User: The target is a BsuPI domain-containing protein, annotated as an intracellular proteinase inhibitor, from unclassified Gemmatimonadaceae.

Target sequence, possibly a single domain: MNGRVSFVLMTIAVLAFACTRSRTIESSSTNKSAHKKGTAVASALDVRVDDGVHFQLHVMNDGDRKVELNFENGMTHDIAVLDERGRQVWRWSDGRLFTAAYQNKVLRTHDTLSFNESWKDPAPGRYVAVARLVSQNFPQEQRVAFAVR

Starting minibinder, 69 residues: MKTLRGLTEEQVKKFLKFLNEYAAKYGVKVIAEILPDKRLLVEVWDKDDNKYEFYAYFNEKGEVKTSPV

Structure prediction before any mutation:
């Protein structure tokens, strides 16, 4: 029948523990893996450790109609890194200033939007990346474990 | 707002005012970063996603001025 991806994705989430090439499960397991109604937007976070740490948050319109992503200000996304104790050791928005203007981005069906950011000179350790799309109408959050040698 | 990487609250307010006015005037997306060496980097994205940059600084009167990268 319709291979219900919800449970399979959770099993695959164990494999996403493989740090440098982790594929995330869909971020909002409560909404996106099991539900088609009301939610057309999905996301994935890729983390690559190679001369620093590189984050790529992908946001996809998996629905059959265009959507408009709404943002209250210029901060459309953010990325935080937590250590093994859950403490924030880095945040992309720290030291940045964003404009107040409301932002909108149309995402056509099957289009993607990507955000690429880097953490320079990370200390060795084990971490969790927490990437967010800071959308008022389609918020997304993805978590990926990774390690720096 | 609190002090951000050595800028006072007043400096942050003035810089934000500059950034918002710049973004509105040219219809662009603007993100700024206070660099570790305290230079103010302004990154600009036009409607076609072309990016350009410049530095900002405070003159002796506390006014925001710009300079090339």
């Amino acid at each position: 029948m319709n291979g219900r991806v919800s449970f399979v994705l959770m099993t695959i989430a164990v494999l996403a523990f493989a740090c440098t090439r982790s594929r995330t499960i869909e971020s909002s397991s409560t909404n996106k893996s099991a539900h088609k109604k009301g939610t057309a937007v999905a996301s994935a976070l890729d983390v690559r450790v190679d001369d620093g740490v590189h984050f790529q948050l992908h946001v996809m319109n998996d629905g059959d109609r265009k959507v408009e992503l709404n943002f209250e200000n210029g901060m459309t996304h953010d990325i935080a890194v937590l250590d093994e104790r859950g403490r924030q050791v880095w945040r992309w928005s720290d030291g940045r200033l964003f404009t107040a203007a409301y932002q909108n981005k149309v995402l056509r069906t099957h289009d993607t939007l990507s955000f690429n950011e880097s953490w320079k000179d990370p200390a060795p350790g084990r971490y969790v990346a927490v990437a967010r799309l800071v959308s008022q109408n389609f918020p997304q959050e993805q978590r990926v474990a990774f390690a720096v040698r | 707002m609190k002090t951000l990487r050595g800028l006072t609250e007043e400096q942050v307010k003035k810089f934000l005012k500059f950034l918002n006015e710049y973004a509105a005037k040219y219809g662009v997306k603007v993100i700024a970063e206070i660099l570790p060496d305290k230079r103010l980097l302004v990154e600009v994205w036009d409607k076609d996603d072309n990016k350009y940059e410049f530095y900002a600084y405070f003159n002796e009167k506390g006014e925001v001025k710009t300079s090339p990268v």

Where does it sit?

Reply: Mainly along the target's loop from W92 to A101. The binder's first strand makes backbone hydrogen bonds to target G95 and L97, and its first helix covers L97 and T99. Every structure and binding effect here is computed from a prediction of the interface, not measured.

User: The first mutant changes binder F to I at position 15, L to P at 16 and K to Y at 29. Helix residues F15 and L16 touch target L97, while strand residue K29 grazes target G74 and T76. What happens?

Reply: Predicted affinity decreases sharply, and no reliable pose emerges. Proline probably disrupts the helix, though the other mutations may contribute.

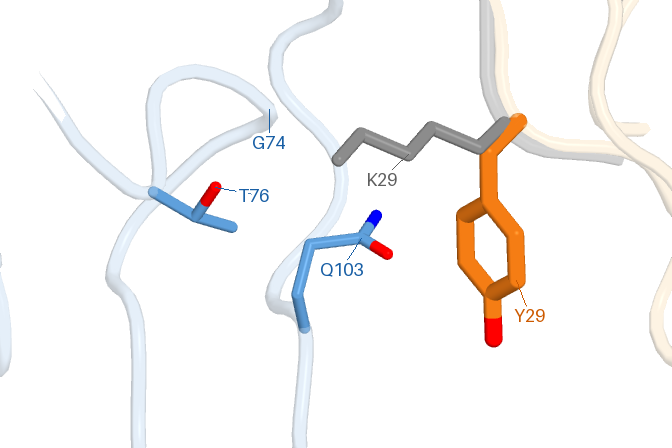
K to Y at position 29, overlaid on the earlier pose near G74, T76 and Q103, with the old side chain gray, the new one orange and target residues blue. In every panel, a dashed line is a polar contact in that particular model; the text follows the consensus of the predictions, so the two can differ.

User: Next are L to T at position 16 and N to L at 20. L16 contacts target L97; N20 touches target T99 and hydrogen-bonds to the A100 backbone.

Reply: A large predicted loss, with the binder's placement uncertain. Leucine's side chain cannot make that hydrogen bond, and threonine offers less nonpolar surface, so either could be responsible.

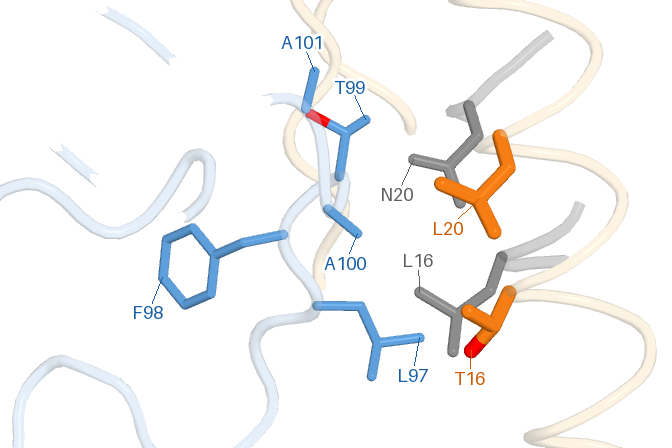
L to T at position 16 and N to L at 20, beside target L97, T99 and A100.

User: What about I to T at position 31 and E to N at 33? On the first strand, I31 touches target R96 and F98, and E33 forms a salt bridge with R96.

Reply: This is a far poorer predicted binder, with no dependable pose. Removing both a hydrophobic contact and a charge pair plausibly loosens the strand's hold.

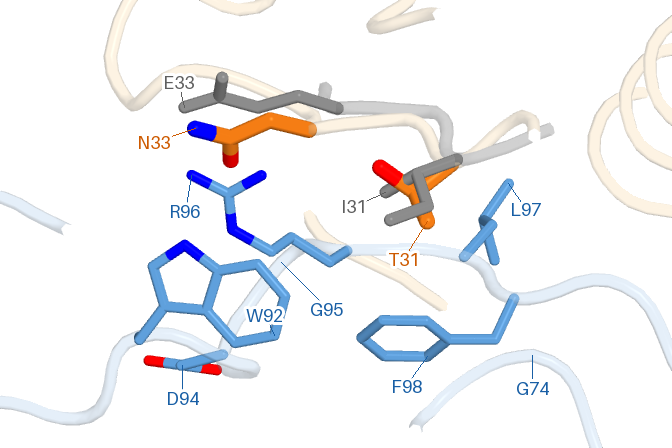
I to T at position 31 and E to N at 33, near target W92, R96 and F98.

User: And V to G at position 12, a helix residue that brushes target L97?

Reply: Predicted affinity increases, making this the current lead. Glycine has no lasting target contact, but the binder repositions: its I34 settles against target G95 and L97, and its L40 reaches L97 as its L4 lets go. The gain may come from that reseating.

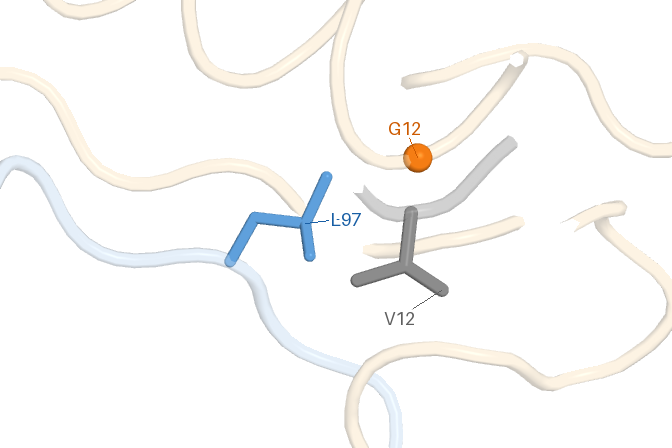
V to G at position 12, near target L97.

User: Now K to V at position 2 and F to L at 15. Loop residue K2 has no persistent partner; F15 rests on target L97.

Reply: The predicted loss is large. Binder V2 stays clear of the target and L15 still touches L97, so the contacts don't explain it. Leucine may fill the space less well than a ring.

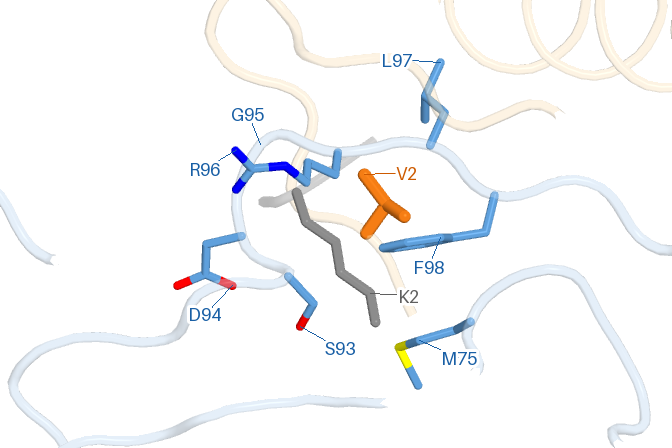
K to V at position 2, with target S93 through F98.

User: Take L to T at position 16, K to H at 29 and I to L at 34. L16 touches target L97, K29 now hydrogen-bonds to target T76, and I34 contacts G95 and L97.

Reply: Predicted affinity falls steeply. In an altered pose, binder T16 only skims L97, and L34 keeps its backbone bond to G95 but loses its packing. H29 bonds to the target's G74 backbone and touches Q103, while binder D49 loses a salt bridge to target K105. Thinner coverage of L97 is one possible cause.

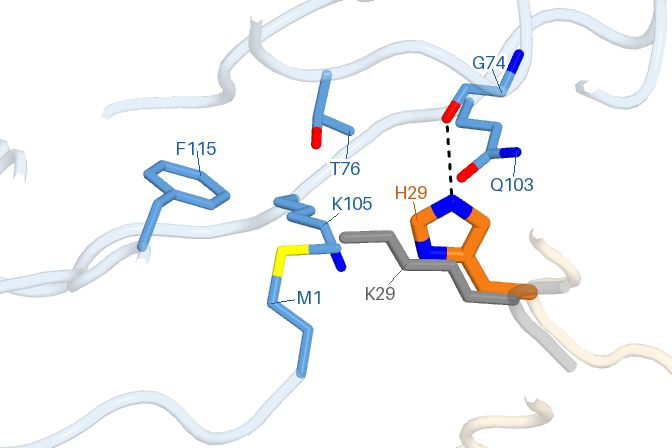
K to H at position 29, near target G74, T76 and Q103.

User: How about E to W at position 33 alone, at the salt bridge with target R96?

Reply: It is a much poorer predicted binder, and no convincing pose is found. Tryptophan can stack on arginine, but here that apparently cannot replace the negative charge, or the ring is too bulky.

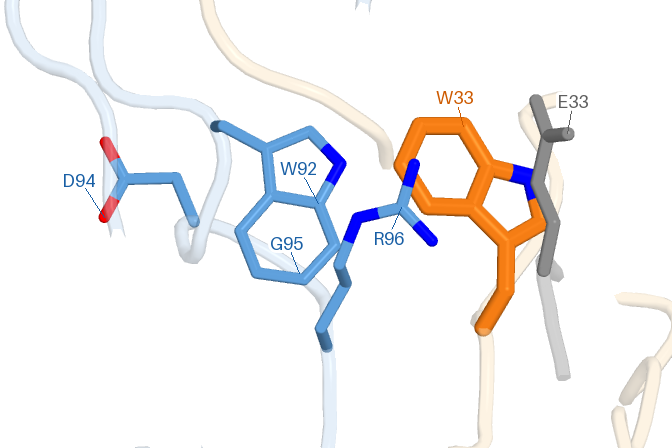
E to W at position 33, near target W92 and R96.

User: Then L to Y at position 4 and F to Y at 15? Loop residue L4 currently has no regular partner, and F15 contacts target L97.

Reply: A predicted gain, and this mutant becomes the current lead. The binder moves, with its Y4 lying against target G95 and hydrogen-bonding to that backbone, while Y15 keeps a ring on L97. Glycine leaves its backbone accessible, which may suit tyrosine, though neither mutation is isolated.

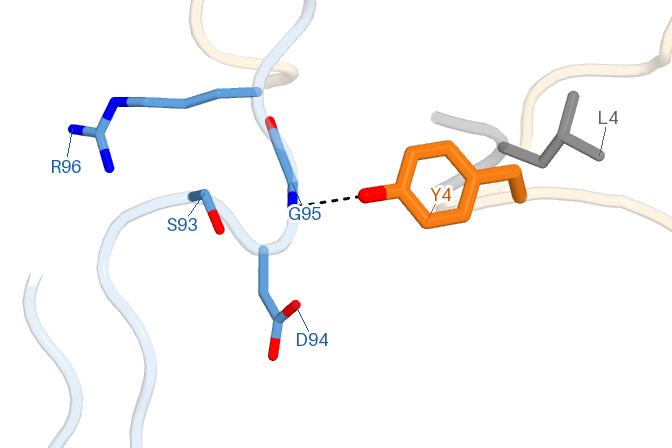
L to Y at position 4, beside target D94, G95 and R96.

User: What does D to N at position 49 do? That third-strand aspartate pairs with target K105.

Reply: Predicted affinity decreases. Asparagine keeps no stable contact with the target. Since it is nearly the same size but neutral, the missing charge is the likely reason.

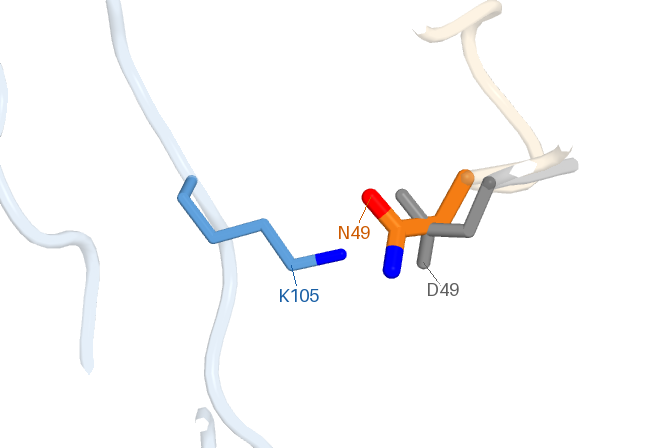
D to N at position 49, near target K105.

User: Consider R to K at position 5, G to V at 12 and A to K at 23. R5 touches target G95, G12 has no consistent contact, and A23 in the helix just reaches target T99.

Reply: This is a better predicted binder and takes over as the current lead. Binder K5 keeps G95 and adds a salt bridge to target D94. K23 extends along target T99, A101 and Q103, hydrogen-bonding to Q103. The restored V12 brushes L97. The lysines plausibly help by adding polar contacts at both ends of the loop, but their shares are unknown.

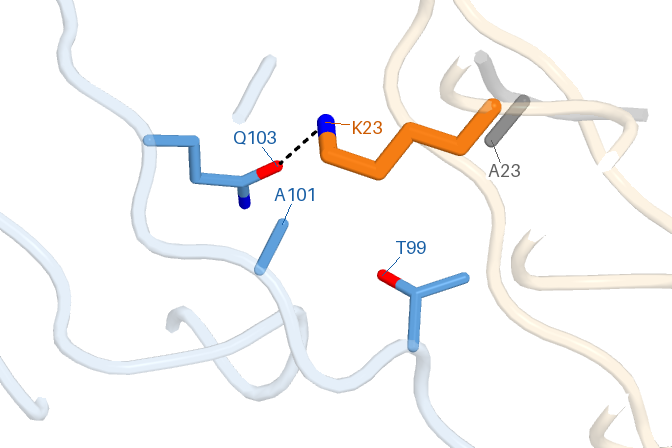
A to K at position 23, alongside target T99, A101 and Q103.

User: And I to A at position 31, where isoleucine now sits against target W92 and F98?

Reply: Predicted affinity drops a long way. Alanine keeps F98 but loses W92. Binder K23 also stops packing against Q103, although binder E43 gains a salt bridge to R96. The aromatic pair probably needs a larger nonpolar partner.

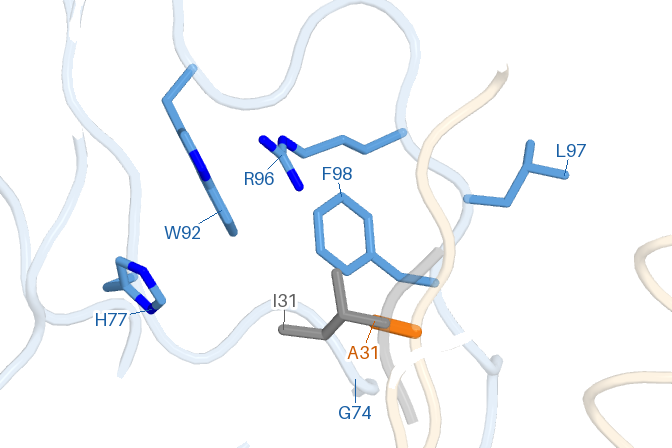
I to A at position 31, near target W92 and F98.

User: What of E to D at position 33 and K to D at 51? E33 pairs with target R96; K51, on the third strand, has no fixed partner.

Reply: They bring a large predicted loss and leave the pose unresolved. Aspartate keeps the charge at 33 but may be too short, and the charge reversal at 51 could also matter.

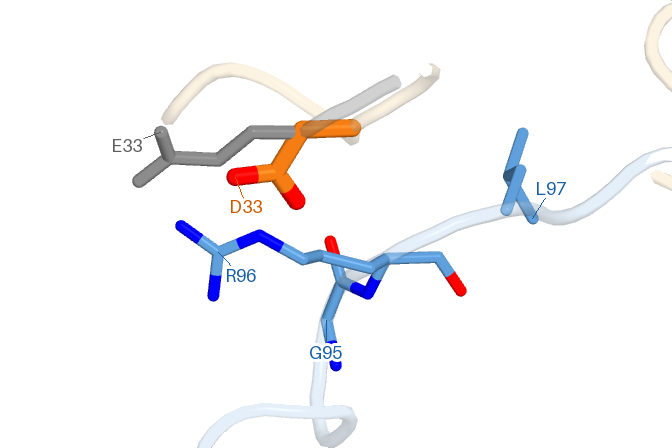
E to D at position 33, overlaid on the earlier pose near target R96.

User: Next, L to T at position 19 and K to R at 51. Helix residue L19 touches target L97, and K51 makes no sustained contact.

Reply: Predicted affinity decreases greatly, with no trustworthy placement. The second mutation is conservative, so suspicion falls on threonine, which is smaller, more polar and less suited to a helix.

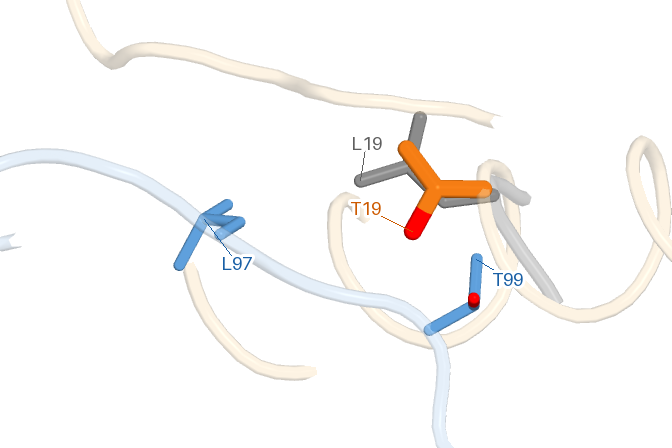
L to T at position 19, overlaid on the earlier pose near target L97 and T99.

User: And I to V at position 34? Isoleucine bonds to target G95 through its backbone and touches G95 and L97.

Reply: Predicted affinity is essentially unchanged, so the current lead stays. Valine keeps the backbone bond and L97 but stops packing against G95. Binder Y4 adds contact with L97 and a bond to the target's R96 backbone, perhaps compensating.

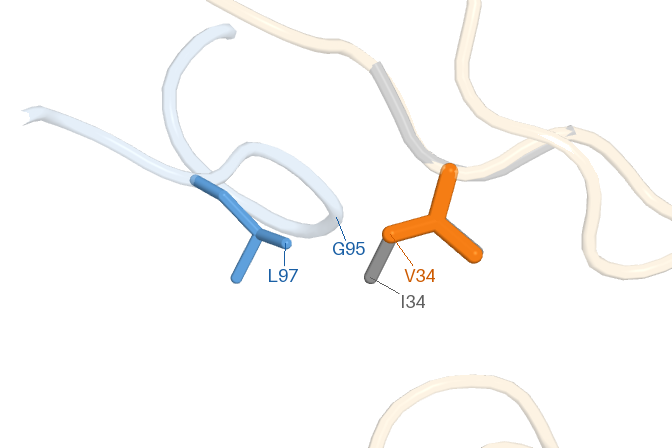
I to V at position 34, beside target G95 and L97.

User: How do L to I at position 40 and K to M at 51 fare? L40, on the second strand, contacts target L97, while K51 lacks a steady partner.

Reply: There is no clear predicted gain or loss, and neither is kept. Binder I40 only grazes L97, while M51 meets target R4. The effects may be small or may cancel.

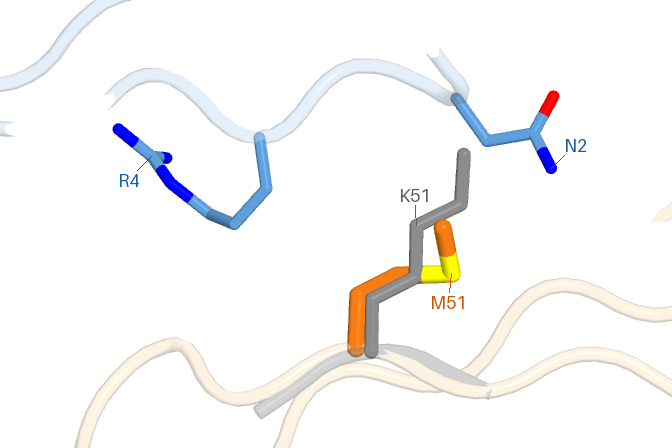
K to M at position 51, near target N2 and R4.

User: What about K to I at position 29, A to D at 32 and E to D at 33? K29 hydrogen-bonds to target T76, A32 makes a backbone bond with L97, and E33 pairs with R96.

Reply: The result is a far poorer predicted binder whose position is unclear. Isoleucine cannot make lysine's hydrogen bond, and the aspartates may destabilize the strand or put charge near L97. No single cause can be separated.

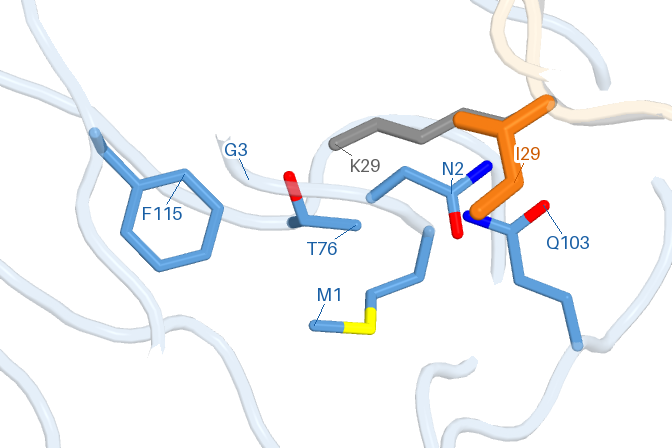
K to I at position 29, overlaid on the earlier pose near target T76, Q103 and F115.

User: And L to I at position 19, L to D at 40 and W to Y at 45? Both leucines touch target L97; W45, on the second strand, has no lasting target contact.

Reply: A large predicted loss, without a credible pose. Aspartate likely puts a charge in the hydrophobic pocket around L97, though the other mutations could disturb the fold.

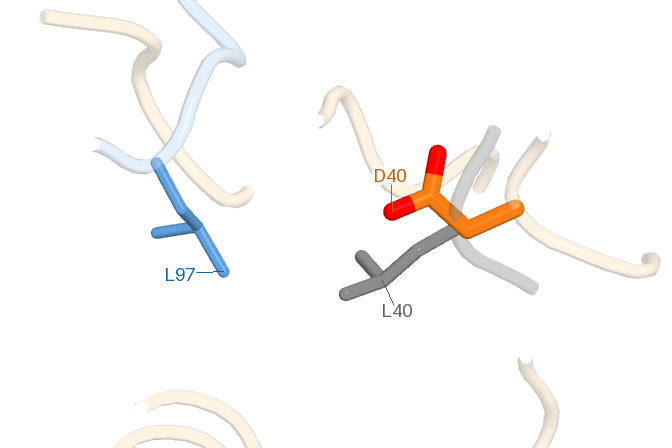
L to D at position 40, overlaid on the earlier pose near target L97.

User: Which design is best overall?

Reply: The current lead, which differs from the start by Y4, K5, Y15 and K23. It is a far better predicted binder, with a confidently modelled interface.

Its sequence: MKTYKGLTEEQVKKYLKFLNEYKAKYGVKVIAEILPDKRLLVEVWDKDDNKYEFYAYFNEKGEVKTSPV

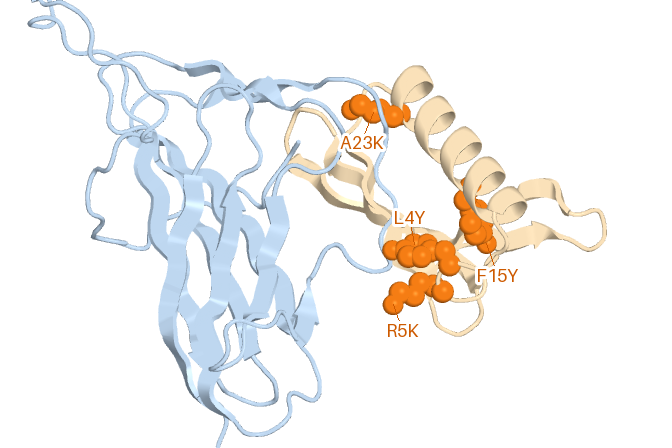
The final complex, with the target pale blue, the binder pale orange and side chains that differ from the start as orange spheres.

User: What does this target want from a binder?

Reply: The predictions favor a hydrophobic pocket around target L97, built from an aromatic ring at binder position 15, leucines at 16 and 19, isoleucine or valine at 34, and leucine or isoleucine at 40. Binder positions 32 and 34 supply backbone bonds to the target loop, and 31 needs a sizable nonpolar side chain for target W92 and F98.

Around that core, they favor binder E33 opposite target R96 and binder D49 opposite target K105, both supported by single mutations. Evidence from combined mutations suggests keeping binder Y4 at target G95, K5 at D94, N20 at the A100 backbone, K23 at Q103 and K29 at T76.

They argue against shrinking position 31 or removing either acid's charge and, less directly, against shortening E33, putting proline in the helix, or placing small polar or charged side chains around target L97.